The binder covers a largely hydrophobic face of its target, a VOC family protein from Spartinivicinus, where several strands present valines, tryptophans and a tyrosine, and nearby loops add polar edges. The sequence shown may be one domain of the full protein.

Target sequence: MLDHIGIYVTDYMASKEFYKTILAPLGYKVVAEVQGWVAIGDNKPRLWLMGGAKTIPAVQLAFQLNNRQLVDQCYQLAMANGGFSQAEPGKRLIYEQTYYGAFVEDLDQHIIKFICK

The binder is a 63-residue minibinder with three helices.

Starting binder sequence: SPANTPASMAAMKRFIAQQLRQEIKAGDVDLVRKPLDMIKVAWRDDPDMKEVIREGEEFLARQ

Structure prediction before any mutation:
């Protein structure tokens, strides 16, 4: 199991608010913060954001969600909060037979996927 | 739940120290200098951070 990931983001405050907002449907919140560094998660740190640079090349992160409604909700929140669409919610063939998923870019062109089986 | 509990801050220090050591190994002066300044503001006398601060300072002194 993947426990956590860390990425560099150009605008720490903007990215903190972006991820805090779009991952709130998963029960994610800020669990630790000092100036320029934040951990967001479900009472445990899952996503570490490090300001002042941008991870290159851009990463791809996929969040496995419990249902299609959560996929739609996280996508809508991303669109409303400065994200860019890469794939609207719909059926996706990824390695295996079928996922329902949506793909967005964050503020630093990292690809964020919301998927459910 | 409240941010910055003792457990979450301990995890933060470990994460930051590990990342700083990786950037020293990579030779990335910019990703060492700025984070080191911030670490010194937050944890100047913290025994958990003493060694990584020394490592960062020695790296920068060689640049």
């Amino acid at each position: 199991m993947l426990d956590h990931i860390g990425i560099y983001v150009t605008d720490y405050m903007a990215s903190k608010e972006f991820y805090k907002t779009i991952l709130a449907p998963l029960g994610y919140k800020v669990v630790a913060e000092v100036q320029g560094w934040v951990a967001i998660g479900d009472n445990k740190p899952r996503l570490w954001l490090m300001g002042g640079a941008k991870t290159i090349p851009a990463v791809q992160l996929a969040f496995q969600l419990n249902n299609r409604q959560l996929v739609d909700q996280c996508y809508q929140l991303a669109m409303a909060n400065g994200g860019f669409s890469q794939a609207e919610p719909g059926k996706r063939l990824i390695y295996e037979q079928t996922y329902y998923g949506a793909f967005v870019e964050d503020l630093d062109q990292h690809i964020i996927k919301f998927i459910c089986k | 739940s409240p941010a910055n509990t003792p457990a979450s801050m301990a995890a933060m220090k470990r994460f930051i120290a590990q990342q700083l050591r990786q950037e020293i190994k990579a030779g990335d002066v910019d990703l060492v200098r700025k984070p080191l300044d911030m670490i010194k503001v937050a944890w100047r006398d913290d025994p958990d951070m003493k060694e990584v601060i020394r490592e960062g300072e020695e790296f920068l002194a060689r640049q």

On the target, the covered strand residues include Y8, V30 to V34, W37, V38, W48 and M50; the loops contribute Q35 and N43. Helix 1 of the binder supplied most of the starting contacts. M12 packed across A32, E33, V34, W37, V38 and W48; F15 lay against W37, W48 and M50; I16 met W37; and Q19 and E23 both hydrogen-bonded to Y8. Helix 2 added L31 on Y8, P35 on W37, M38 on Q35 and W43 on V34. In the N-terminal loop, A3 packed on V30, while the side chain of N4 hydrogen-bonded to the backbone of E33.

Structures and outcomes alike were computed with a structure prediction model, and none has been confirmed by experiment. Each mutant was compared with the template, meaning the best-ranked design up to that point.

## Mutant 1

This mutant carried three changes in helix 2: P to I at position 35, V to A at position 41 and W to F at position 43. In the template, P35 packed on the target's W37 and W43 on its V34, while V41 had no steady contact with the target.

The triple-change form of the binder was predicted to grip the target far more tightly, and it became the new template. I35 still packed on W37 and F43 on V34, and A41 remained without contact. Nearby, binder K34 gained a hydrogen bond to the backbone of G52, while M38 lost Q35. The larger aliphatic side chain at position 35 may have helped, but the three effects cannot be separated.

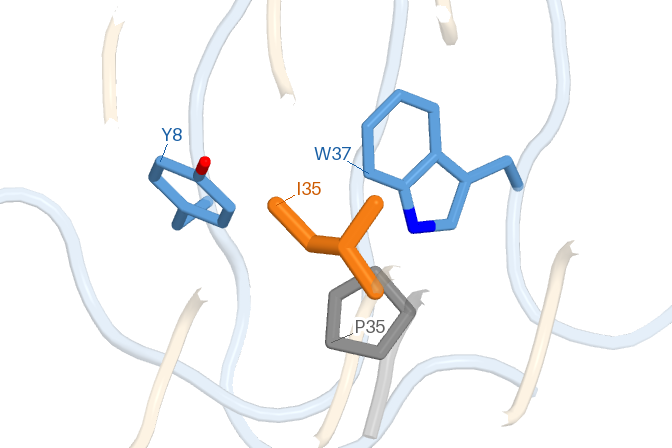
P to I at position 35 beside target residues Y8 and W37, with the old side chain in gray, the new one in orange and the target in blue. Only one of the repeated predictions is pictured each time, with dashes for its possible hydrogen bonds; the text follows the consensus of the predictions, so the two can differ.

## Mutant 2

The changes were L to H at position 31 and I to V at position 35, both in helix 2. L31 had packed on Y8 and A53 of the target, and I35 on W37.

In this variant, predicted recognition of the target was much poorer than in the template, which was kept. H31 held Y8 but lost A53, and V35 packed on Y8 instead of W37. Contacts from A3 to V31 and from M12 to V34 also disappeared, as did the backbone-to-backbone hydrogen bond between N4 and V31. A more polar residue at 31 and a smaller one at 35 probably both weakened the hydrophobic contact.

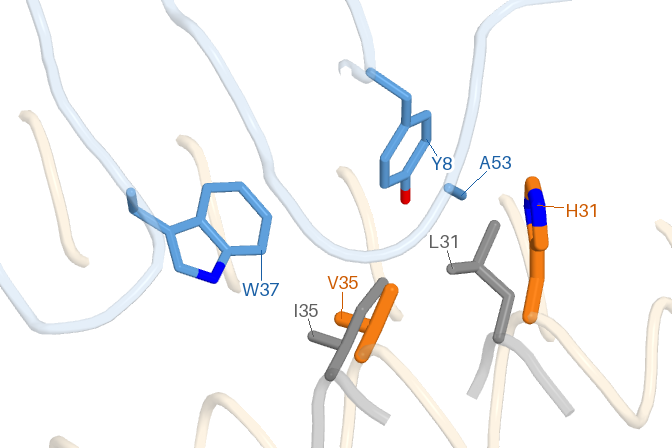
L to H at position 31 and I to V at position 35, near target residues Y8, W37 and A53.

## Mutant 3

Here I was changed to M at position 16 and K to R at position 25, both in helix 1, together with M to S at position 38 in helix 2. I16 and M38 had each packed on the target's W37; K25 had made no steady contact.

Per the model, binding after these changes moved sharply downward relative to the template, which stayed in place. The predicted placement was too uncertain for new contacts to be read. Replacing M38 with a small, polar serine would be expected to cost hydrophobic contact with W37, though the shares of the three changes remain unknown.

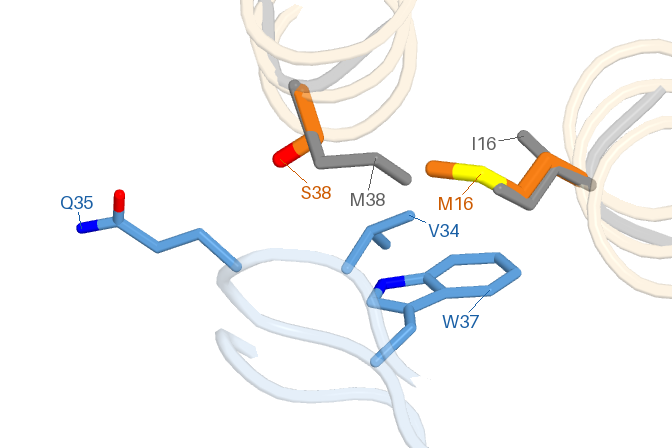
M to S at position 38 and I to M at position 16, laid onto the template's pose near target residues V34, Q35 and W37.

## Mutant 4

Two helix 1 residues were altered: S to G at position 8 and M to L at position 12. The side chain of S8 had hydrogen-bonded to the backbone of V31, and M12 had packed on A32, E33, V34, W37, V38 and W48.

With both changes, the binder ended up with worse predicted binding, and the template was retained. G8, having no side chain to offer, kept only slight contact with V31 and A32. L12 still packed on A32, E33, V34 and W48 but no longer on W37 or V38. N4 lost its backbone hydrogen bond with V31. Either change could plausibly have contributed.

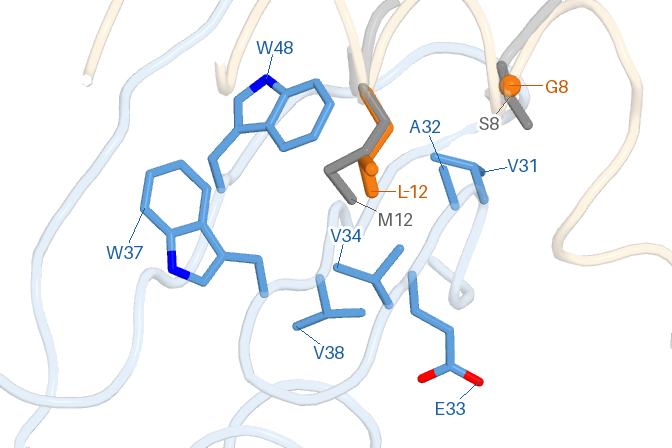
M to L at position 12 and S to G at position 8, facing target residues V31 to V34, W37, V38 and W48.

## Mutant 5

The changes were N to Y at position 4, in the N-terminal loop, and K to N at position 34, in helix 2. N4 had paired backbone to backbone with V31 and used its side chain to hydrogen-bond to the backbone of E33. K34 had hydrogen-bonded to the backbone of G52.

With these two changes, the complex was expected to be far less stable, so the template stood. Y4 packed on V30, A32 and E33 and hydrogen-bonded to E33, but the pairing with V31 was gone. N34 made only marginal contact with G52. The bulk of tyrosine may have disturbed the loop's fit, an inference the paired change leaves open.

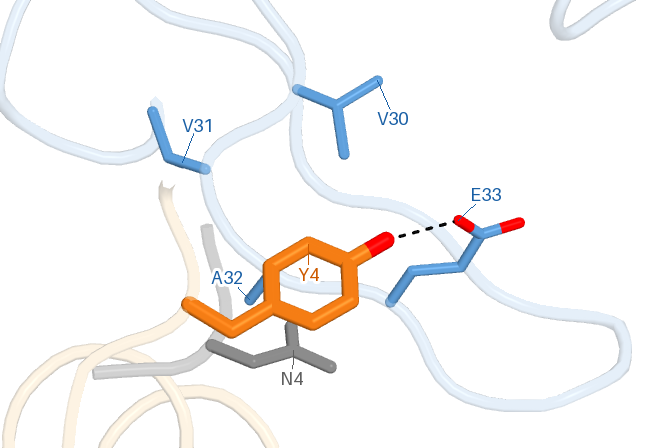
N to Y at position 4, near target residues V30, V31, A32 and E33.

## Mutant 6

This mutant combined M to L at position 12 with F to Y at position 43. M12 spanned A32, E33, V34, W37, V38 and W48 of the target, and F43 packed on V34.

The variant showed poorer predicted binding, and the template was unchanged. Y43 kept its contact with V34. L12 again held A32, E33, V34 and W48 while giving up W37 and V38. That narrower reach is a likely factor, although the added polarity of tyrosine beside a valine may also have mattered.

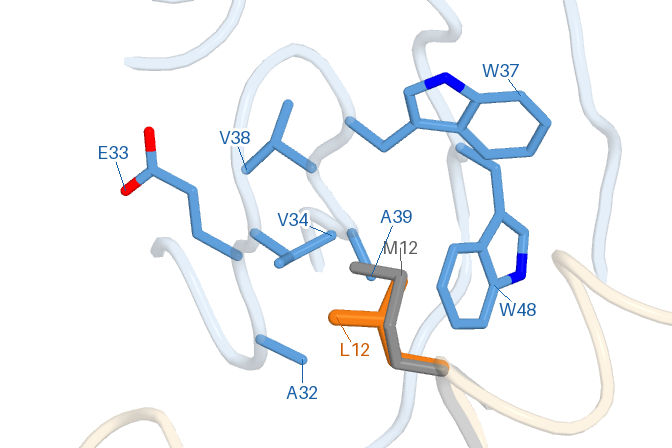
M to L at position 12, near target residues A32, E33, V34, W37, V38, A39 and W48.

## Mutant 7

F was changed to N at position 15 in helix 1, and I to T at position 35 in helix 2. F15 had packed on W37, W48 and M50, and I35 on W37.

This form of the binder was predicted to grip the target far less tightly, and the template was kept. No reliable placement emerged, so its contacts cannot be described. Both changes put a more polar side chain against a hydrophobic part of the target, which probably counted against the mutant.

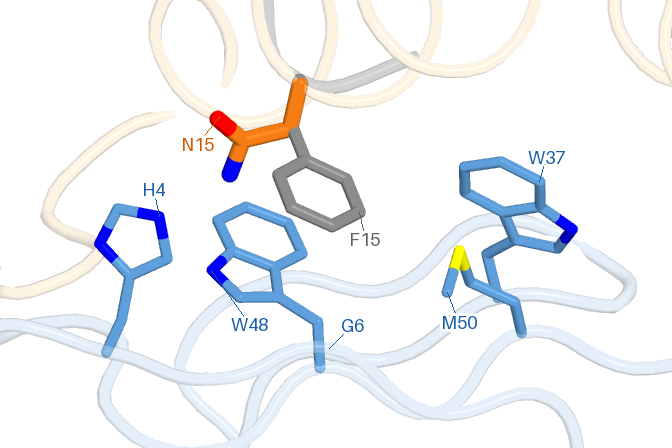
F to N at position 15, laid onto the template's pose near target residues H4, G6, W37, W48 and M50.

## Mutant 8

Three changes were combined: M to L at position 9 and M to L at position 12 in helix 1, and L to S at position 31 in helix 2. M9 had only grazed E33 and V34, M12 had packed broadly from A32 to W48, and L31 had packed on Y8 and A53.

Predicted recognition of the target was much poorer in this variant than in the template, which remained in use. The model gave no trustworthy interface from which to read new contacts. Loss of the hydrophobic side chain at 31 is one plausible cause, but the changes were not tested apart.

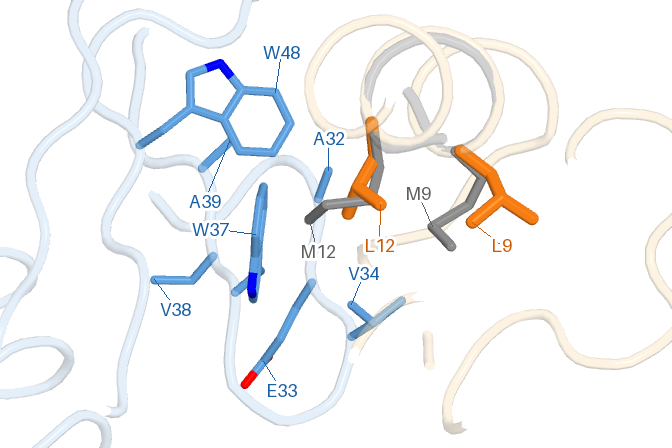
M to L at positions 12 and 9, near target residues A32, E33, V34, W37, V38, A39 and W48.

## Mutant 9

The changes were I to M at position 16 in helix 1 and V to A at position 52 in helix 3. I16 packed on the target's W37, whereas V52 had no steady contact.

Per the model, binding after these changes moved upward relative to the template, and this mutant took its place. M16 packed on both V34 and W37, A52 still touched nothing on the target, and A11 now packed on W48. The longer side chain of methionine may explain the added reach to V34; any contribution from position 52 is not visible in the contacts.

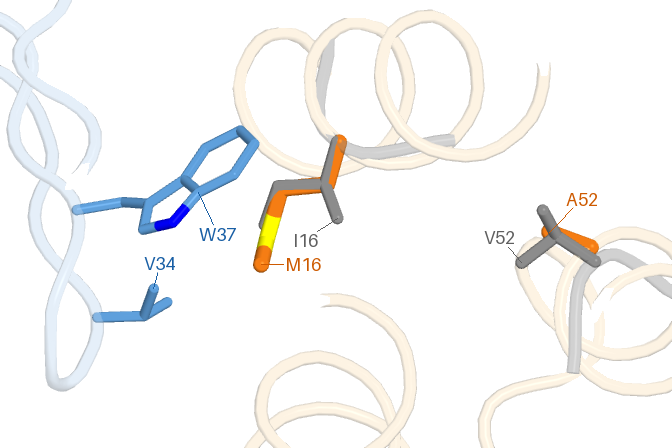
I to M at position 16, near target residues V34 and W37, in the variant that also carries V to A at position 52.

## Mutant 10

Two helix 1 positions were changed: F to E at position 15 and E to Q at position 23. F15 packed on W37, W48 and M50, and E23 hydrogen-bonded to Y8.

With these changes, the binder ended up with far worse predicted binding, and the template was retained. E15 packed on H4 and W48 and hydrogen-bonded to H4, but lost W37 and M50. Q23 only skimmed Y8, and A3 lost V31. A charged side chain probably suits this aromatic, hydrophobic patch badly, even with a new polar partner.

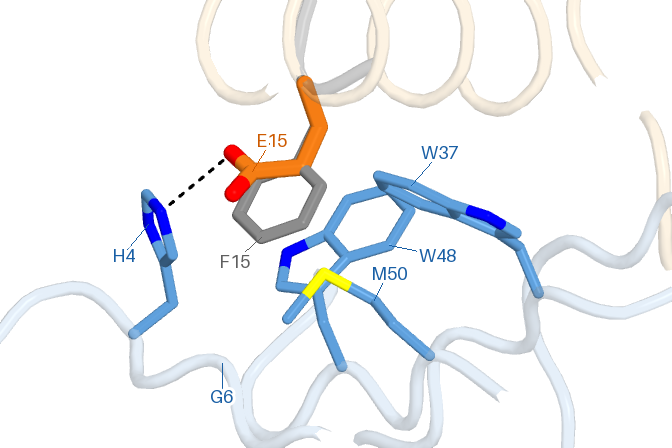
F to E at position 15, near target residues H4, G6, W37, W48 and M50.

## Mutant 11

This mutant paired A to V at position 3 with D to K at position 45, both in loops. A3 packed on V30 and V31; D45 had no steady contact with the target.

The complex was expected to be about as stable as before, and the template was kept. V3 packed on V30 alone, and K45 remained free of the target. Alanine and valine are both small and nonpolar, which may be why the exchange made little difference.

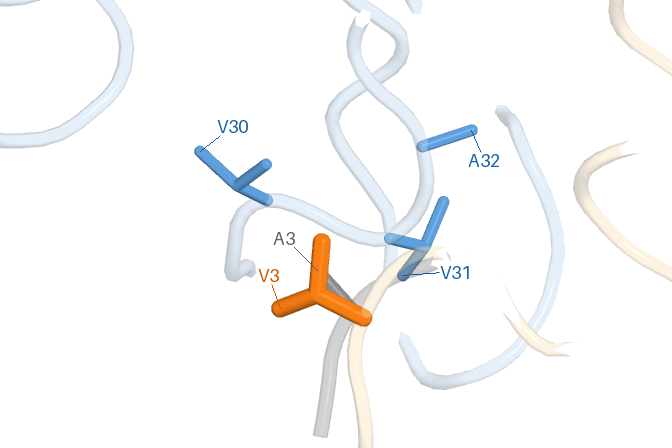
A to V at position 3, near target residues V30, V31 and A32.

## Mutant 12

The changes were S to Q at position 1, S to H at position 8 and F to Q at position 15. S1 lay lightly against K29 and N43, the side chain of S8 hydrogen-bonded to the backbone of V31, and F15 packed on W37, W48 and M50.

The variant showed much poorer predicted binding, leaving the template in place. Its pose was too poorly defined to yield contacts. The exchange of an aromatic ring for a polar side chain at 15 is a reasonable suspect, though not an isolated one.

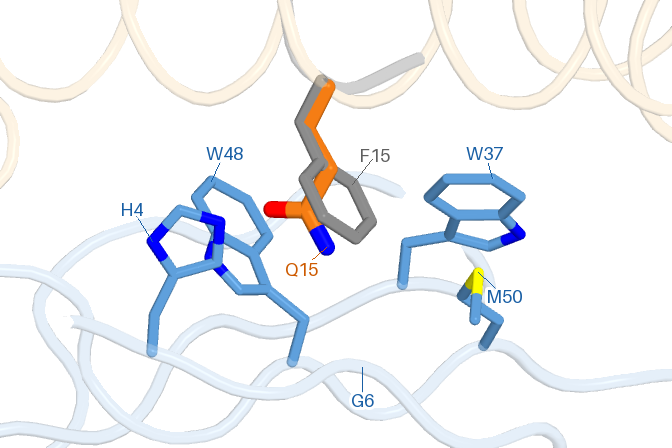
F to Q at position 15, laid onto the template's pose near target residues H4, G6, W37, W48 and M50.

## Mutant 13

Q was changed to L at position 19 in helix 1, and K to V at position 34 in helix 2. Q19 hydrogen-bonded to Y8 while packing on Y8, W37 and M50; K34 hydrogen-bonded to the backbone of G52.

This form of the binder was predicted to grip the target far less tightly, and the template stood. L19 preserved all the packing but not the hydrogen bond, and V34 only brushed G51 and G52. Both replacements removed polar groups that had been hydrogen-bonded, a likely but unapportioned cost.

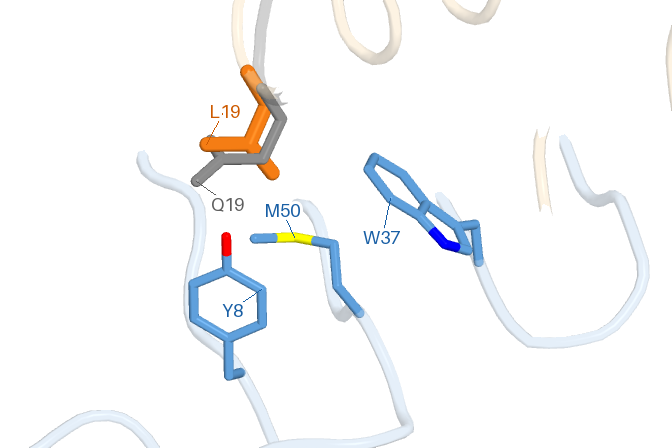
Q to L at position 19, near target residues Y8, W37 and M50.

## Mutant 14

Three helix 1 changes were made: M to E at position 9, F to Q at position 15 and E to T at position 23. M9 touched A32, E33 and V34 lightly, F15 packed on W37, W48 and M50, and E23 hydrogen-bonded to Y8.

Predicted recognition of the target was much poorer in this variant than in the template, which was kept. No dependable contacts could be assigned. At position 9, a negative charge near the target's E33 could have been unfavorable, and the loss of the ring at 15 may have added to it.

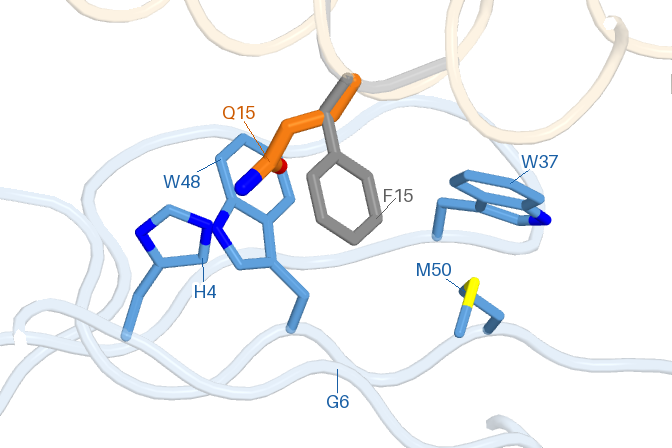
F to Q at position 15, laid onto the template's pose near target residues H4, G6, W37, W48 and M50, in the variant with changes at 9 and 23.

## Mutant 15

The changes were S to E at position 1, in the N-terminal loop, and K to Q at position 34, in helix 2. S1 made faint contact with K29 and N43, and K34 hydrogen-bonded to the backbone of G52.

Per the model, binding after these changes moved neither clearly up nor down relative to the template, which was retained. E1 touched K29 and N43 as lightly as before, and Q34 lost the hydrogen bond while staying near G52. That bond therefore appears dispensable, unless E1 offset its loss, perhaps through its charge near K29.

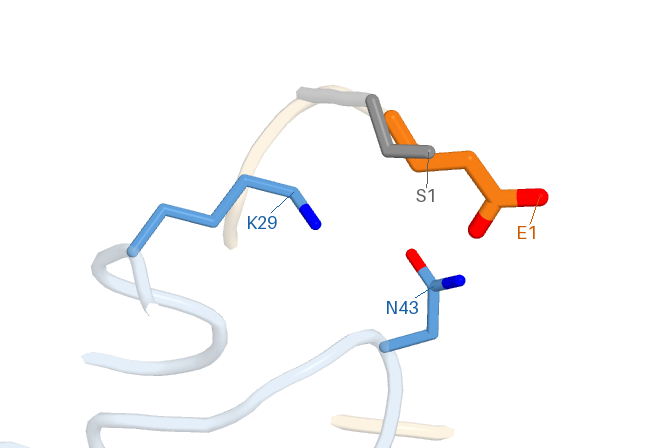
S to E at position 1, near target residues K29 and N43.

## Mutant 16

This mutant combined A to S at position 3 with M to Q at position 9. A3 packed on V30 and V31, and M9 lay loosely against A32, E33 and V34.

With both changes, the binder ended up with worse predicted binding, and the template stayed. S3 packed on V30 and A32, while Q9 had no steady contact. N4 lost its hydrogen bonds to V31 and E33, and S8 exchanged its bond to V31 for packing on A32. The added polarity at both positions may have unsettled this end of the interface.

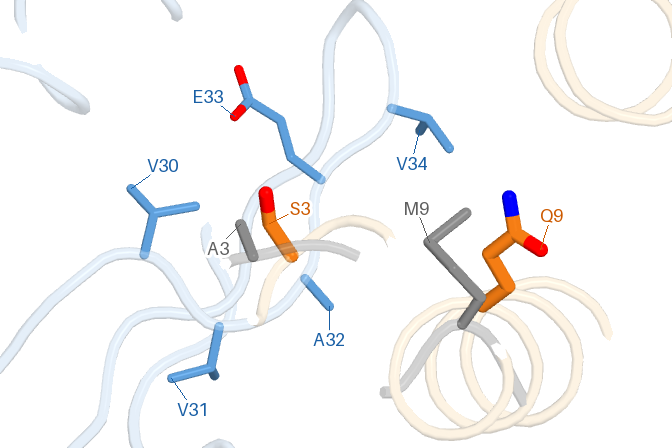
A to S at position 3 and M to Q at position 9, near target residues V30 to V34.

## Mutant 17

The changes were F to L at position 15, Q to H at position 19 and K to N at position 34. F15 packed on W37, W48 and M50, Q19 hydrogen-bonded to Y8 and packed on Y8, W37 and M50, and K34 hydrogen-bonded to the backbone of G52.

The complex was expected to be less stable, so the template was not replaced. L15 kept W37 and W48 but lost M50. H19 and N34 retained the listed contacts of their predecessors, M38 gained G36, and E23 lost its hydrogen bond to Y8. The loss of an aromatic ring at 15 is a plausible contributor.

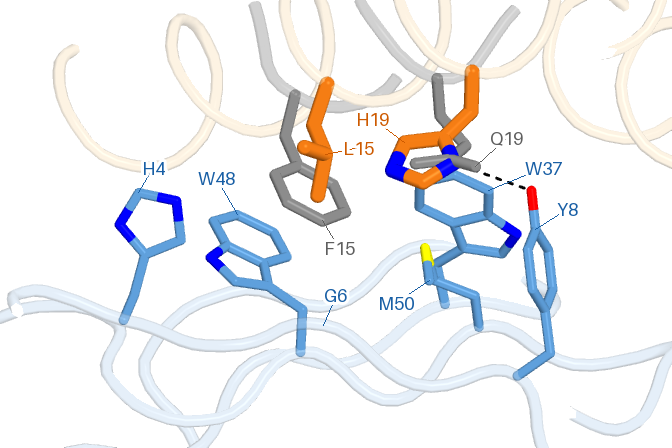
Q to H at position 19 and F to L at position 15, near target residues H4, G6, Y8, W37, W48 and M50.

## The best design and what the target favors

The best-ranked design was mutant 9, which carries I35, A41, F43, M16 and A52 and was predicted to bind far better than the starting binder.

Final binder sequence: SPANTPASMAAMKRFMAQQLRQEIKAGDVDLVRKILDMIKAAFRDDPDMKEAIREGEEFLARQ

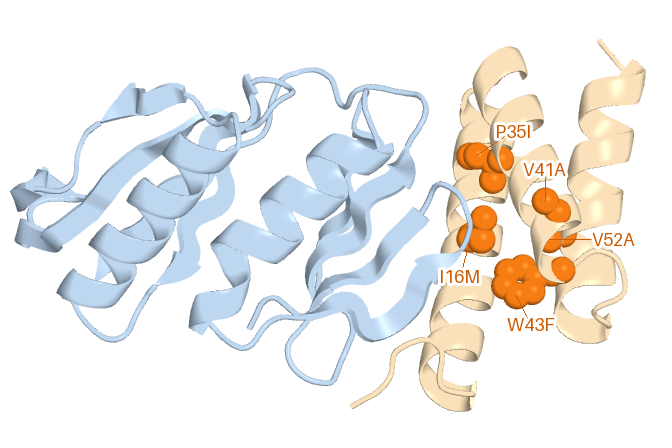
The whole final complex, with the target in pale blue, the binder in pale orange and the side chains that differ from the start as orange spheres.

The predictions favor a hydrophobic helix 1 with a few well-placed polar groups. Position 15 appears to need an aromatic side chain against W37, W48 and M50: N, E, Q and L all accompanied losses, though always alongside other changes. Methionine is favored at 12, where leucine appeared in three poorer mutants, each time with company. Methionine at 16 did well with V52A but appeared in a failed combination with K25R and M38S, so its benefit depends on context or on its partners.

In helix 2, the predictions favor leucine at 31 on Y8, isoleucine at 35 on W37 and phenylalanine at 43 on V34. Polar replacements at 31 and smaller or more polar ones at 35 came with large losses, again never alone.

Polar contacts seem worth keeping where they meet Y8, through Q19 and E23, and along V31 and E33, through N4 and S8. K34 looks more tolerant, since glutamine there cost little beside S1E. A small nonpolar residue suits position 3. Above all, the predictions advise against placing charged or polar side chains on the tryptophan-rich patch, and against trading away the hydrogen bonds at its edges.